The target is 5-formyltetrahydrofolate cyclo-ligase, an enzyme of folate metabolism, from Brevibacterium. The site consists mainly of loops, flanked by helices and strands, and the binder is a nanobody (VHH).

Target sequence: MNTGEAVPKAQLRADVRARRASHLEAPDTARRTAQDALTAQVSALVDARQPAVVVGYASLPGEPSLDTALERLIDARVPVLLPTTRKGEPLLLGQVTGPLDELPRGTWDIREPHYPLTTPEALADSPAHGTFLVLVPGLAYDAHGVRLGNGGGFYDRTFGPQGLLADTRHAALRARLEFVGVCWDAERTGTLPRADWDLAVGSVLTETGLHTVSSTT

Starting nanobody: QVQLQESGGGLVQAGGSLRLSCTYSGQTFDIYAMGWFRQAPGKERETVATILSYNGRTQYADAVKGRFTISRDNAKDTVYLEMNSLKPEDTAVYYCASADLVGGVPAFDNWGQGTQVTVSS

Here is the predicted structure of the unmutated complex.
């Protein structure tokens, strides 16, 4: 990070967070329209993929929300898993079966599943066949699927090439995963720095559609 | 970084009231939550009250519920602690702190210098 040439990731995160925060402080019809479009894009993606499981996220303030799309999936009996975090650990995942606004919240008002399991346990508990569609939150994505995350490394420690699911014991589960990044269209960006351990995604979903990325270099 | 500065501490008689202020500056758009904490001599620092930035949800320690009120004024970049019906056991150094969402897990990592509150009997 501190190579002496730039402060790329930390400054990029601050810039994206500032832009997202500005939309929270005032009513924004354009943001609401973009949110409705994203909801439609998530539904269309799931229809096209017919996944066995969707791993979503409970949006943080300013993140593109999956709530409406995930609740429609729950109503349609598509299994939906949400993550919870413990500092420095891989993600835990738990199935959600009801309204997302009824999920437990801690002191931070962050929604969490009721009964989280380790990621391998949660995926193994899911239907035996079909893909696991993982909707990955990011502050930005580049054209090669490199993700700028919040900096906690949770998705990298879970799904990345040196993460929990990289263990050969989980090869069958890992083979079923499809990663789709989620950000606002304006957050698709120029080349991002990447490390060997970073999770990269194969496509990015925004309010404008699905954007397939090139293979890694 | 977020910089925090407390004011408003002092000596007050039991049953009295005091208002603490904490001015915050710097990268304030990163603030996910503000809080007041206190530490009496020889004791662990404890949470007094917290307030979330985006929806104003508050939480209070049981010992202060109904007596203390946390509030935030974004126009003045200030968080307040209104302390009423003060008791000698409220005597402590009071700290303002902020939590950001860096890493996706909030934590109170920014702290002020503290302000002394002394409640005499």
């Amino acid at each position: 990070m501190n190579t002496g040439e730039a402060v790329p990731k930390a400054q990029l995160r601050a810039d994206v967070r500032a832009r997202r925060a500005s939309h929270l402080e005032a009513p924004d019809t354009a943001r609401r329209t973009a949110q409705d479009a994203l909801t439609a894009q998530v539904s269309a993606l799931v229809d096209a993929r017919q996944p066995a499981v969707v791993v979503g996220y409970a949006s943080l303030p300013g993140e593109p929300s999956l709530d409406t799309a995930l609740e429609r999936l729950i109503d349609a009996r598509v299994p939906v898993l949400l993550p919870t975090t413990r500092k420095g650990e891989p993600l835990l995942l738990g199935q959600v079966t009801g309204p997302l606004d009824e999920l437990p919240r801690g002191t931070w008002d962050i929604r969490e599943p009721h009964y989280p399991l380790t990621t391998p346990e949660a995926l193994a508990d899911s239907p035996a066949h079909g893909t696991f569609l993982v909707l990955v939150p990011g502050l930005a994505y580049d054209a090669h699927g490199v993700r700028l995350g919040n900096g906690g490394g949770f998705y990298d420690r879970t799904f990345g090439p040196q993460g929990l699911l990289a263990d050969t014991r989980h090869a069958a589960l890992r083979a079923r995963l499809e990663f789709v990044g989620v950000c606002w269209d304006a957050e698709r960006t120029g080349t991002l720095p990447r490390a060997d351990w970073d999770l990269a995604v194969g496509s990015v979903l925004t309010e404008t559609g699905l954007h397939t990325v090139s293979s890694t270099t | 970084q977020v910089q925090l500065q407390e004011s408003g501490g002092g000596l007050v008689q039991a049953g009295g009231s005091l208002r603490l202020s904490c001015t915050y500056s710097g990268q304030t758009f990163d603030i996910y939550a503000m809080g007041w904490f206190r530490q009496a001599p020889g004791k662990e620092r404890e949470t007094v009250a917290t307030i979330l930035s985006y929806n104003g949800r508050t939480q209070y320690a049981d010992a202060v519920k109904g007596r203390f009120t946390i509030s935030r004024d974004n126009a003045k970049d200030t968080v307040y602690l209104e302390m009423n019906s003060l008791k000698p056991e409220d005597t402590a150094v009071y700290y303002c702190a902020s939590a950001d969402l860096v890493g996706g897990v909030p934590a109170f990592d920014n702290w002020g210098q503290g302000t002394q509150v002394t409640v005499s009997s």

Residues are numbered sequentially along each chain, not by an antibody scheme. At the start, all three binding loops (CDR1, CDR2 and CDR3) touch target Trp108. Every structure and outcome here comes from computational prediction and scoring, not from experiment. Each step edits the parent, meaning the best design so far.

## Step 1

Q: Binder Leu101, in CDR3, rests against target Leu60. What does p.Leu101Thr do?

A: It is predicted to destabilize the complex and is dropped. The variant has no reliable pose, so its contacts offer no explanation.

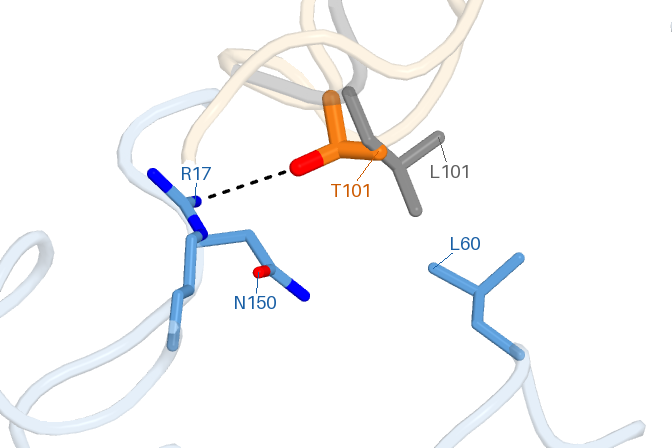
The edit p.Leu101Thr near target Arg17, Leu60 and Asn150, with the old side chain gray, the new one orange and target residues blue. These views use one predicted model apiece and draw its polar contacts as dashes; some don't hold up in repeat predictions, and the text doesn't count them.

## Step 2

Q: Binder Asp30, in CDR1, only grazes target Arg17. How does p.Asp30Ser fare?

A: The variant is a poorer predicted binder, and the parent stays. Its placement is uncertain, but losing a negative charge near the arginine may matter even without close contact.

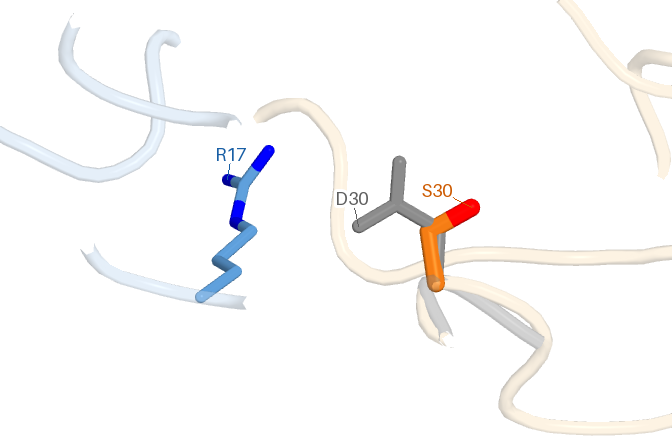
The edit p.Asp30Ser beside target Arg17.

## Step 3

Q: In CDR3, binder Val105 touches target Phe154, while binder Asp100 and Asp109 lack steady contacts. What follows from p.Asp100Tyr + p.Val105Ile + p.Asp109Glu?

A: The combination is predicted to bind more tightly and becomes the parent. In a shifted pose, Tyr100 lies against target Arg17, Ile105 meets target Thr85, Phe154 and Tyr155, and both hydrogen-bond through their backbones to target Asn150. Glu109 forms salt bridges with target Arg13 and Arg17. Elsewhere, binder Leu101 gains target Ile110, while binder Tyr32 loses target Pro61. The longer side chains plausibly reach more of the site, though no single edit can take the credit.

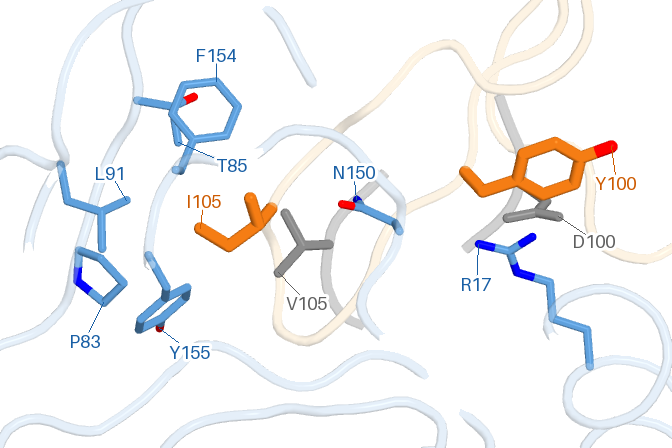
The edits p.Val105Ile + p.Asp100Tyr near target Arg17, Thr85, Asn150 and Phe154, with the old binder laid onto the new pose.

## Step 4

Q: Binder Gly104, in CDR3, shares a backbone-to-backbone hydrogen bond with target Ala58. What is the effect of p.Gly104Ser?

A: It is expected to hurt greatly and is discarded. No dependable pose emerges; such a close backbone approach may leave no room for a side chain.

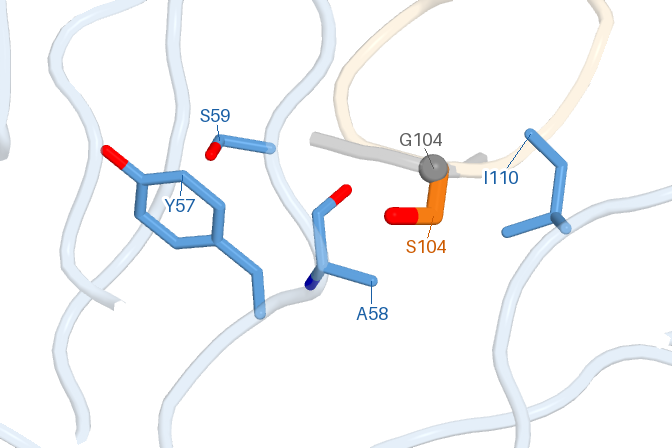
The edit p.Gly104Ser laid onto the parent's pose, near target Tyr57, Ala58 and Ser59.

## Step 5

Q: Binder Phe29, in CDR1, touches target Arg17, Ala18 and Ala21. In CDR3, Ala107 meets target Asn150 and Glu109 pairs with target Arg13 and Arg17. How does p.Phe29Met + p.Ala107Gln + p.Glu109Gln compare?

A: It is far inferior by the score, so the parent remains. The variant cannot be placed with confidence. The lost ring, the added bulk or the lost charge could each be responsible.

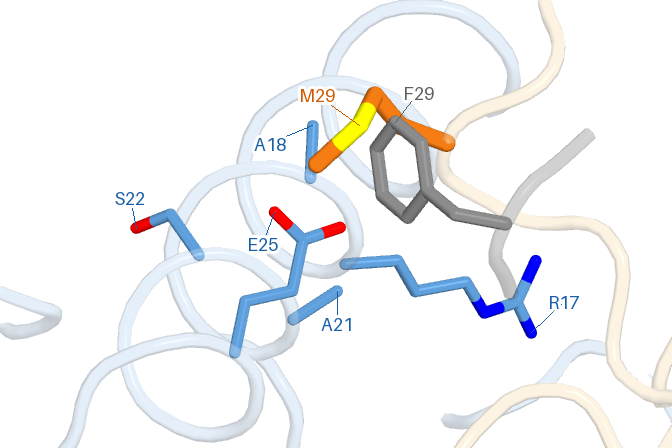
The edit p.Phe29Met near target Arg17, Ala18 and Ala21.

## Step 6

Q: Binder Tyr100 leans on target Arg17, and its backbone bonds to target Asn150. What happens with p.Tyr100Asn?

A: The variant is predicted to bind much more weakly and is set aside. Its pose is unresolved, but a small amide probably cannot replace an aromatic ring as a partner for arginine.

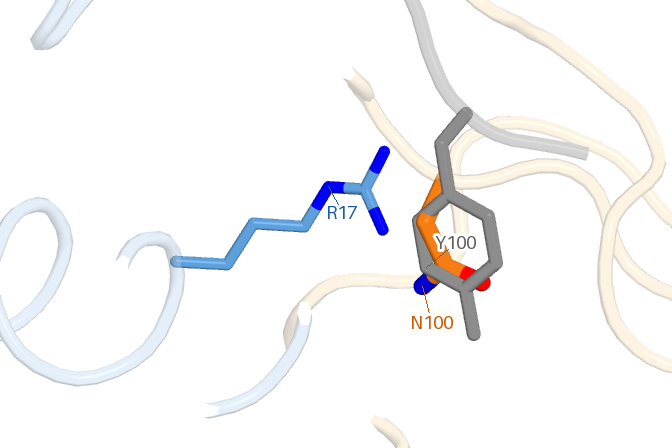
The edit p.Tyr100Asn laid onto the parent's pose, beside target Arg17.

## Step 7

Q: What if p.Tyr100Thr instead swaps that ring against target Arg17 for a short, branched side chain?

A: This is predicted to destabilize the complex severely, and tyrosine stays. Again there is no trustworthy pose. Both replacements suggest that the broad ring matters and a small polar group is not enough.

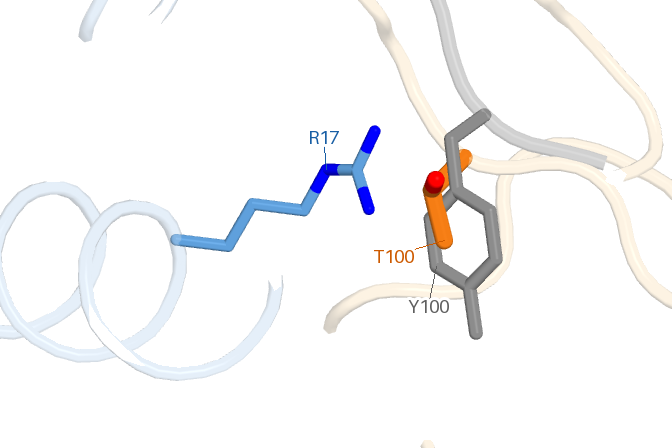
The edit p.Tyr100Thr laid onto the parent's pose, beside target Arg17.

## Step 8

Q: The backbone of binder Gly103, in CDR3, hydrogen-bonds to target Glu63. What does p.Gly103Asp bring?

A: The edit is expected to hurt and is not kept. Asp103 bonds to the backbone of target Asn150, Gly152 and Gly153 and touches target Phe154. However, the pose shifts, and binder Tyr100 loses target Arg17 and Asn150. Accommodating a side chain here seems to cost more than the new bonds repay.

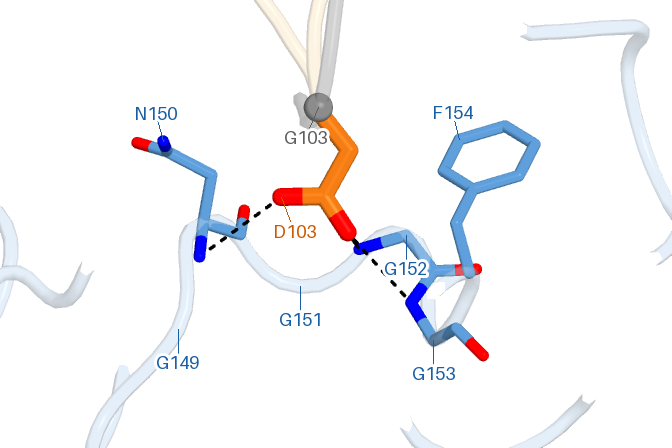
The edit p.Gly103Asp near target Asn150, Gly152, Gly153 and Phe154, with the old binder laid onto the new pose.

## Step 9

Q: Binder Leu101 now touches target Leu60 and Ile110. How does p.Leu101Thr fare in this parent?

A: It yields a far better predicted binder and is carried forward. Thr101 keeps only target Leu60, binder Pro106 picks up target Ile110, and binder Glu109 loses its salt bridge to target Arg13. These contacts do not readily explain so large a gain. The same edit is unfavorable in step 1, so a smaller residue may suit only the loop as altered in step 3.

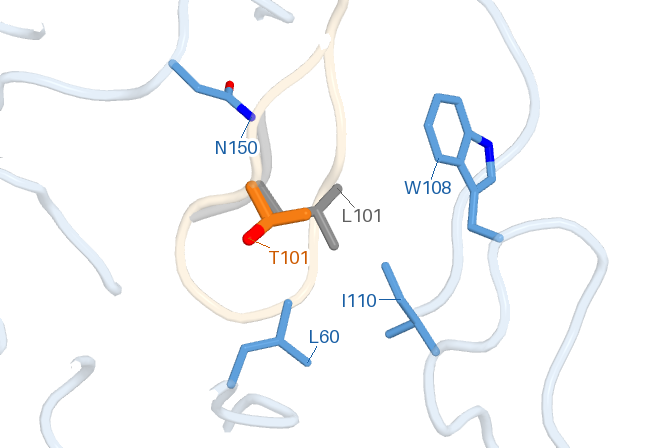
The edit p.Leu101Thr near target Leu60, Trp108 and Ile110.

## Step 10

Q: Binder Thr101 contacts target Leu60. What comes of p.Thr101Ile, which keeps the branching but removes the hydroxyl?

A: The variant is inferior by the score, so threonine stays. Ile101 touches target Leu60, Trp108 and Ile110, but binder Tyr32 loses target Ile110 and binder Phe29 loses target Ala21. Extra hydrophobic bulk here may compete with CDR1.

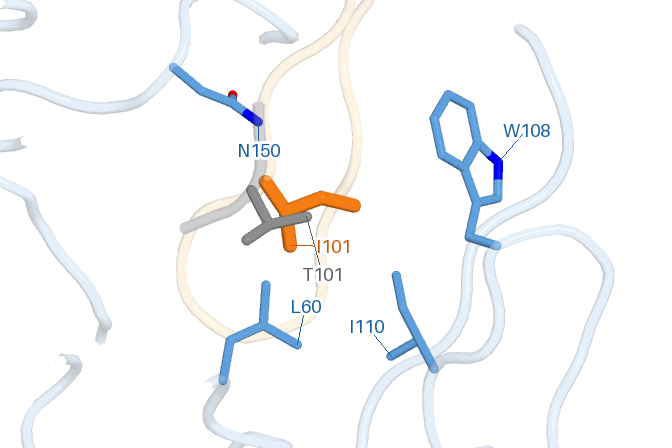
The edit p.Thr101Ile near target Leu60, Trp108 and Ile110.

## Step 11

Q: Binder Pro106, in CDR3, sits against target Trp108 and Ile110. What does p.Pro106Val change?

A: It is predicted to stabilize the complex and joins the parent. Val106 retains target Trp108, which gains binder Thr50 as a neighbor and loses binder Ala99. The backbone of binder Thr101 now bonds to target Arg17. Removing proline's ring may free the loop to settle.

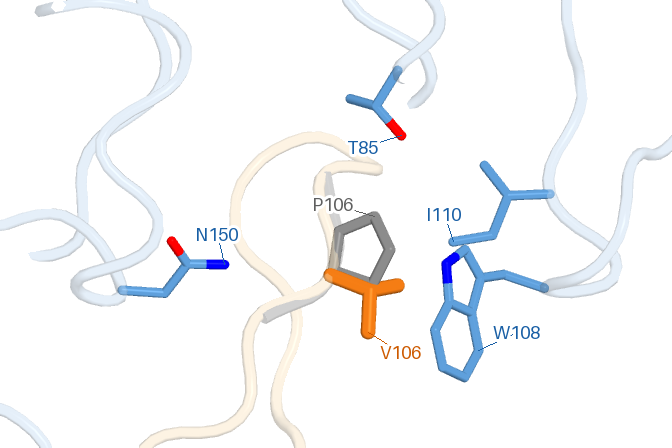
The edit p.Pro106Val near target Thr85, Trp108 and Ile110.

## Step 12

Q: Binder Val102, in CDR3, nestles among target Pro137, Gly138, Leu139 and Asn150. How does p.Val102Leu compare?

A: Predicted binding is about the same, and valine is retained. Leu102 adds target Gly149 to those contacts, while binder Phe29 loses target Arg17. The pocket appears to accept either aliphatic residue.

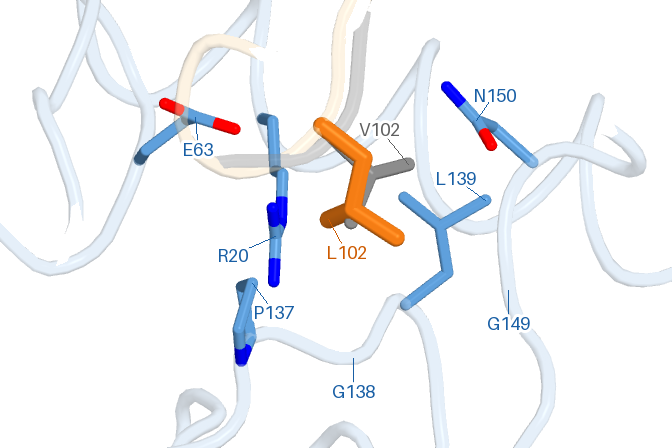
The edit p.Val102Leu near target Pro137, Gly138, Leu139 and Gly149.

## Step 13

Q: Binder Ser53, in CDR2, has no steady target contact. What is expected of p.Ser53Arg?

A: The edit is roughly neutral by the score, and the parent stands. Arg53 finds no lasting partner either, which probably explains the indifference.

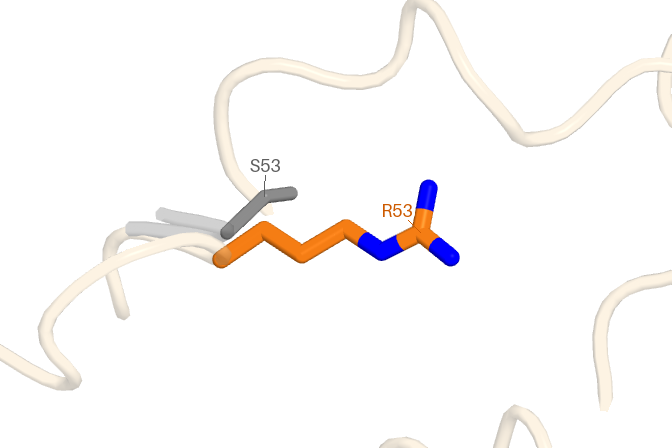
The edit p.Ser53Arg, with no target residue close enough to draw.

## Step 14

Q: Binder Gly103 still bonds through its backbone to target Glu63. How does p.Gly103Ser fare?

A: Much weaker binding is predicted, so glycine stays. The variant has no credible pose. Together with the aspartate result, this suggests a need for glycine's small size or backbone freedom.

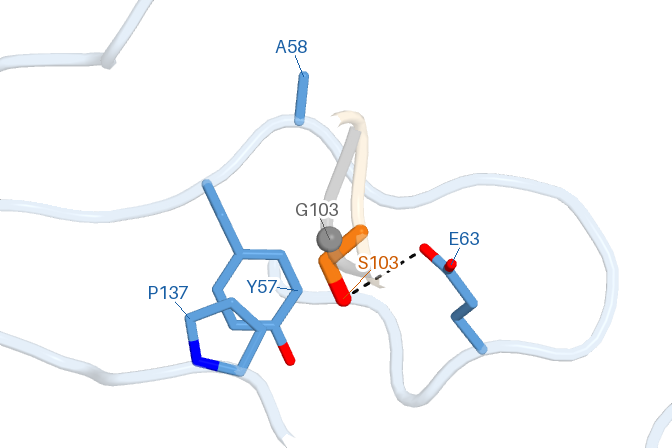
The edit p.Gly103Ser near target Tyr57, Ala58, Glu63 and Pro137.

## Step 15

Q: Binder Arg57, in CDR2, forms a salt bridge with target Asp109 and bonds to the backbone of target Gly106. Binder Thr101 contacts target Arg17 and Leu60, and binder Val102 occupies the pocket by target Pro137. What does p.Arg57Lys + p.Thr101Leu + p.Val102Ser do?

A: The result is a much poorer predicted binder and is dropped. Its pose is uncertain. Reversing step 9 is one suspect, but a polar serine in the pocket or lysine's more limited hydrogen bonding could also contribute.

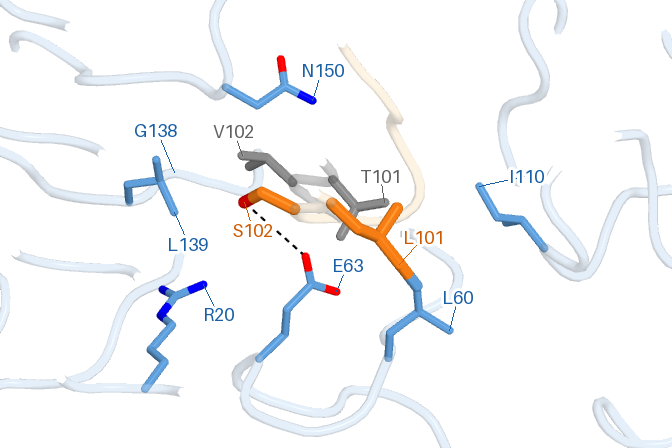
The edits p.Val102Ser + p.Thr101Leu near target Leu60, Gly138, Leu139 and Asn150.

## Step 16

Q: Binder Asp30 touches target Arg17, to which the backbone of binder Thr101 also bonds. Binder Ile105 lies against target Thr85 and Phe154. What follows from p.Asp30Arg + p.Thr101Pro + p.Ile105Tyr?

A: Together they are expected to hurt badly, and none is kept. Without a reliable pose, charge repulsion, a constrained backbone and crowding by tyrosine all remain possible causes.

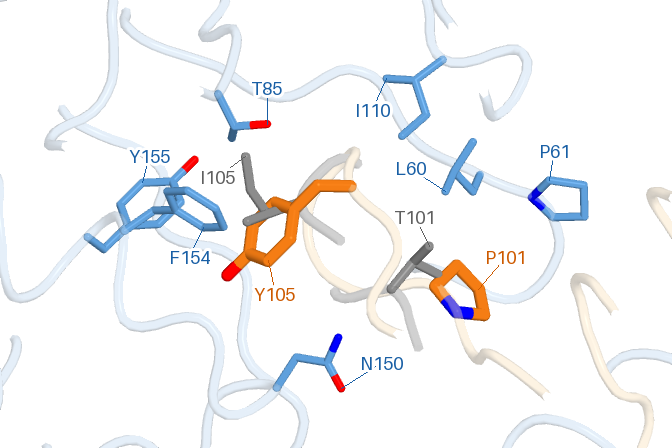
The edits p.Ile105Tyr + p.Thr101Pro near target Leu60, Thr85 and Phe154.

## Step 17

Q: Binder Met34, in CDR1, makes no consistent target contact. What is the effect of p.Met34Val?

A: Predicted stability is essentially unchanged, and the edit is not adopted. Val34 also stays off the target, and the small contact changes elsewhere seem to matter little.

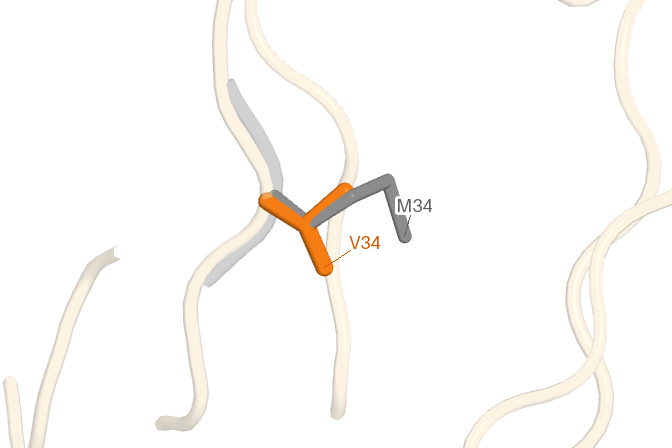
The edit p.Met34Val, with no target residue close enough to draw.

## What the target favors

The best design comes from step 11 and is a far better predicted binder than the start, with a confidently modelled interface. It carries p.Asp100Tyr + p.Leu101Thr + p.Val105Ile + p.Pro106Val + p.Asp109Glu, all in CDR3.

Final nanobody: QVQLQESGGGLVQAGGSLRLSCTYSGQTFDIYAMGWFRQAPGKERETVATILSYNGRTQYADAVKGRFTISRDNAKDTVYLEMNSLKPEDTAVYYCASAYTVGGIVAFENWGQGTQVTVSS

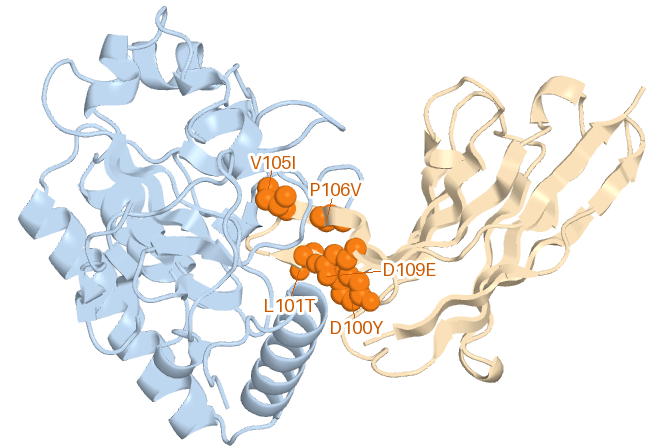
The final complex, with the target pale blue, the binder pale orange and the side chains that differ from the start as orange spheres.

The predictions favor a binder whose CDR3 carries much of the interface: an aromatic ring at 100 against target Arg17, a small threonine at 101 once the edits of step 3 are present, valine or leucine at 102, glycines at 103 and 104, and valine over proline at 106. Hydrophobic Ile105 by target Phe154 and acidic Glu109 by target Arg17 fit this picture, although neither is tested alone.

Around that loop, the modelled interface keeps binder Tyr32, Leu52 and Phe108 on target Trp108, binder Arg57 paired with target Asp109, and binder Phe29 and Asp30 against the helix bearing target Arg17. The edits at binder positions 53 and 34, off the interface, offer no predicted gain. The predictions argue against giving the binder side chains at 103 or 104, small polar residues at 100 or renewed hydrophobic bulk at 101, and against removing its acid at 30.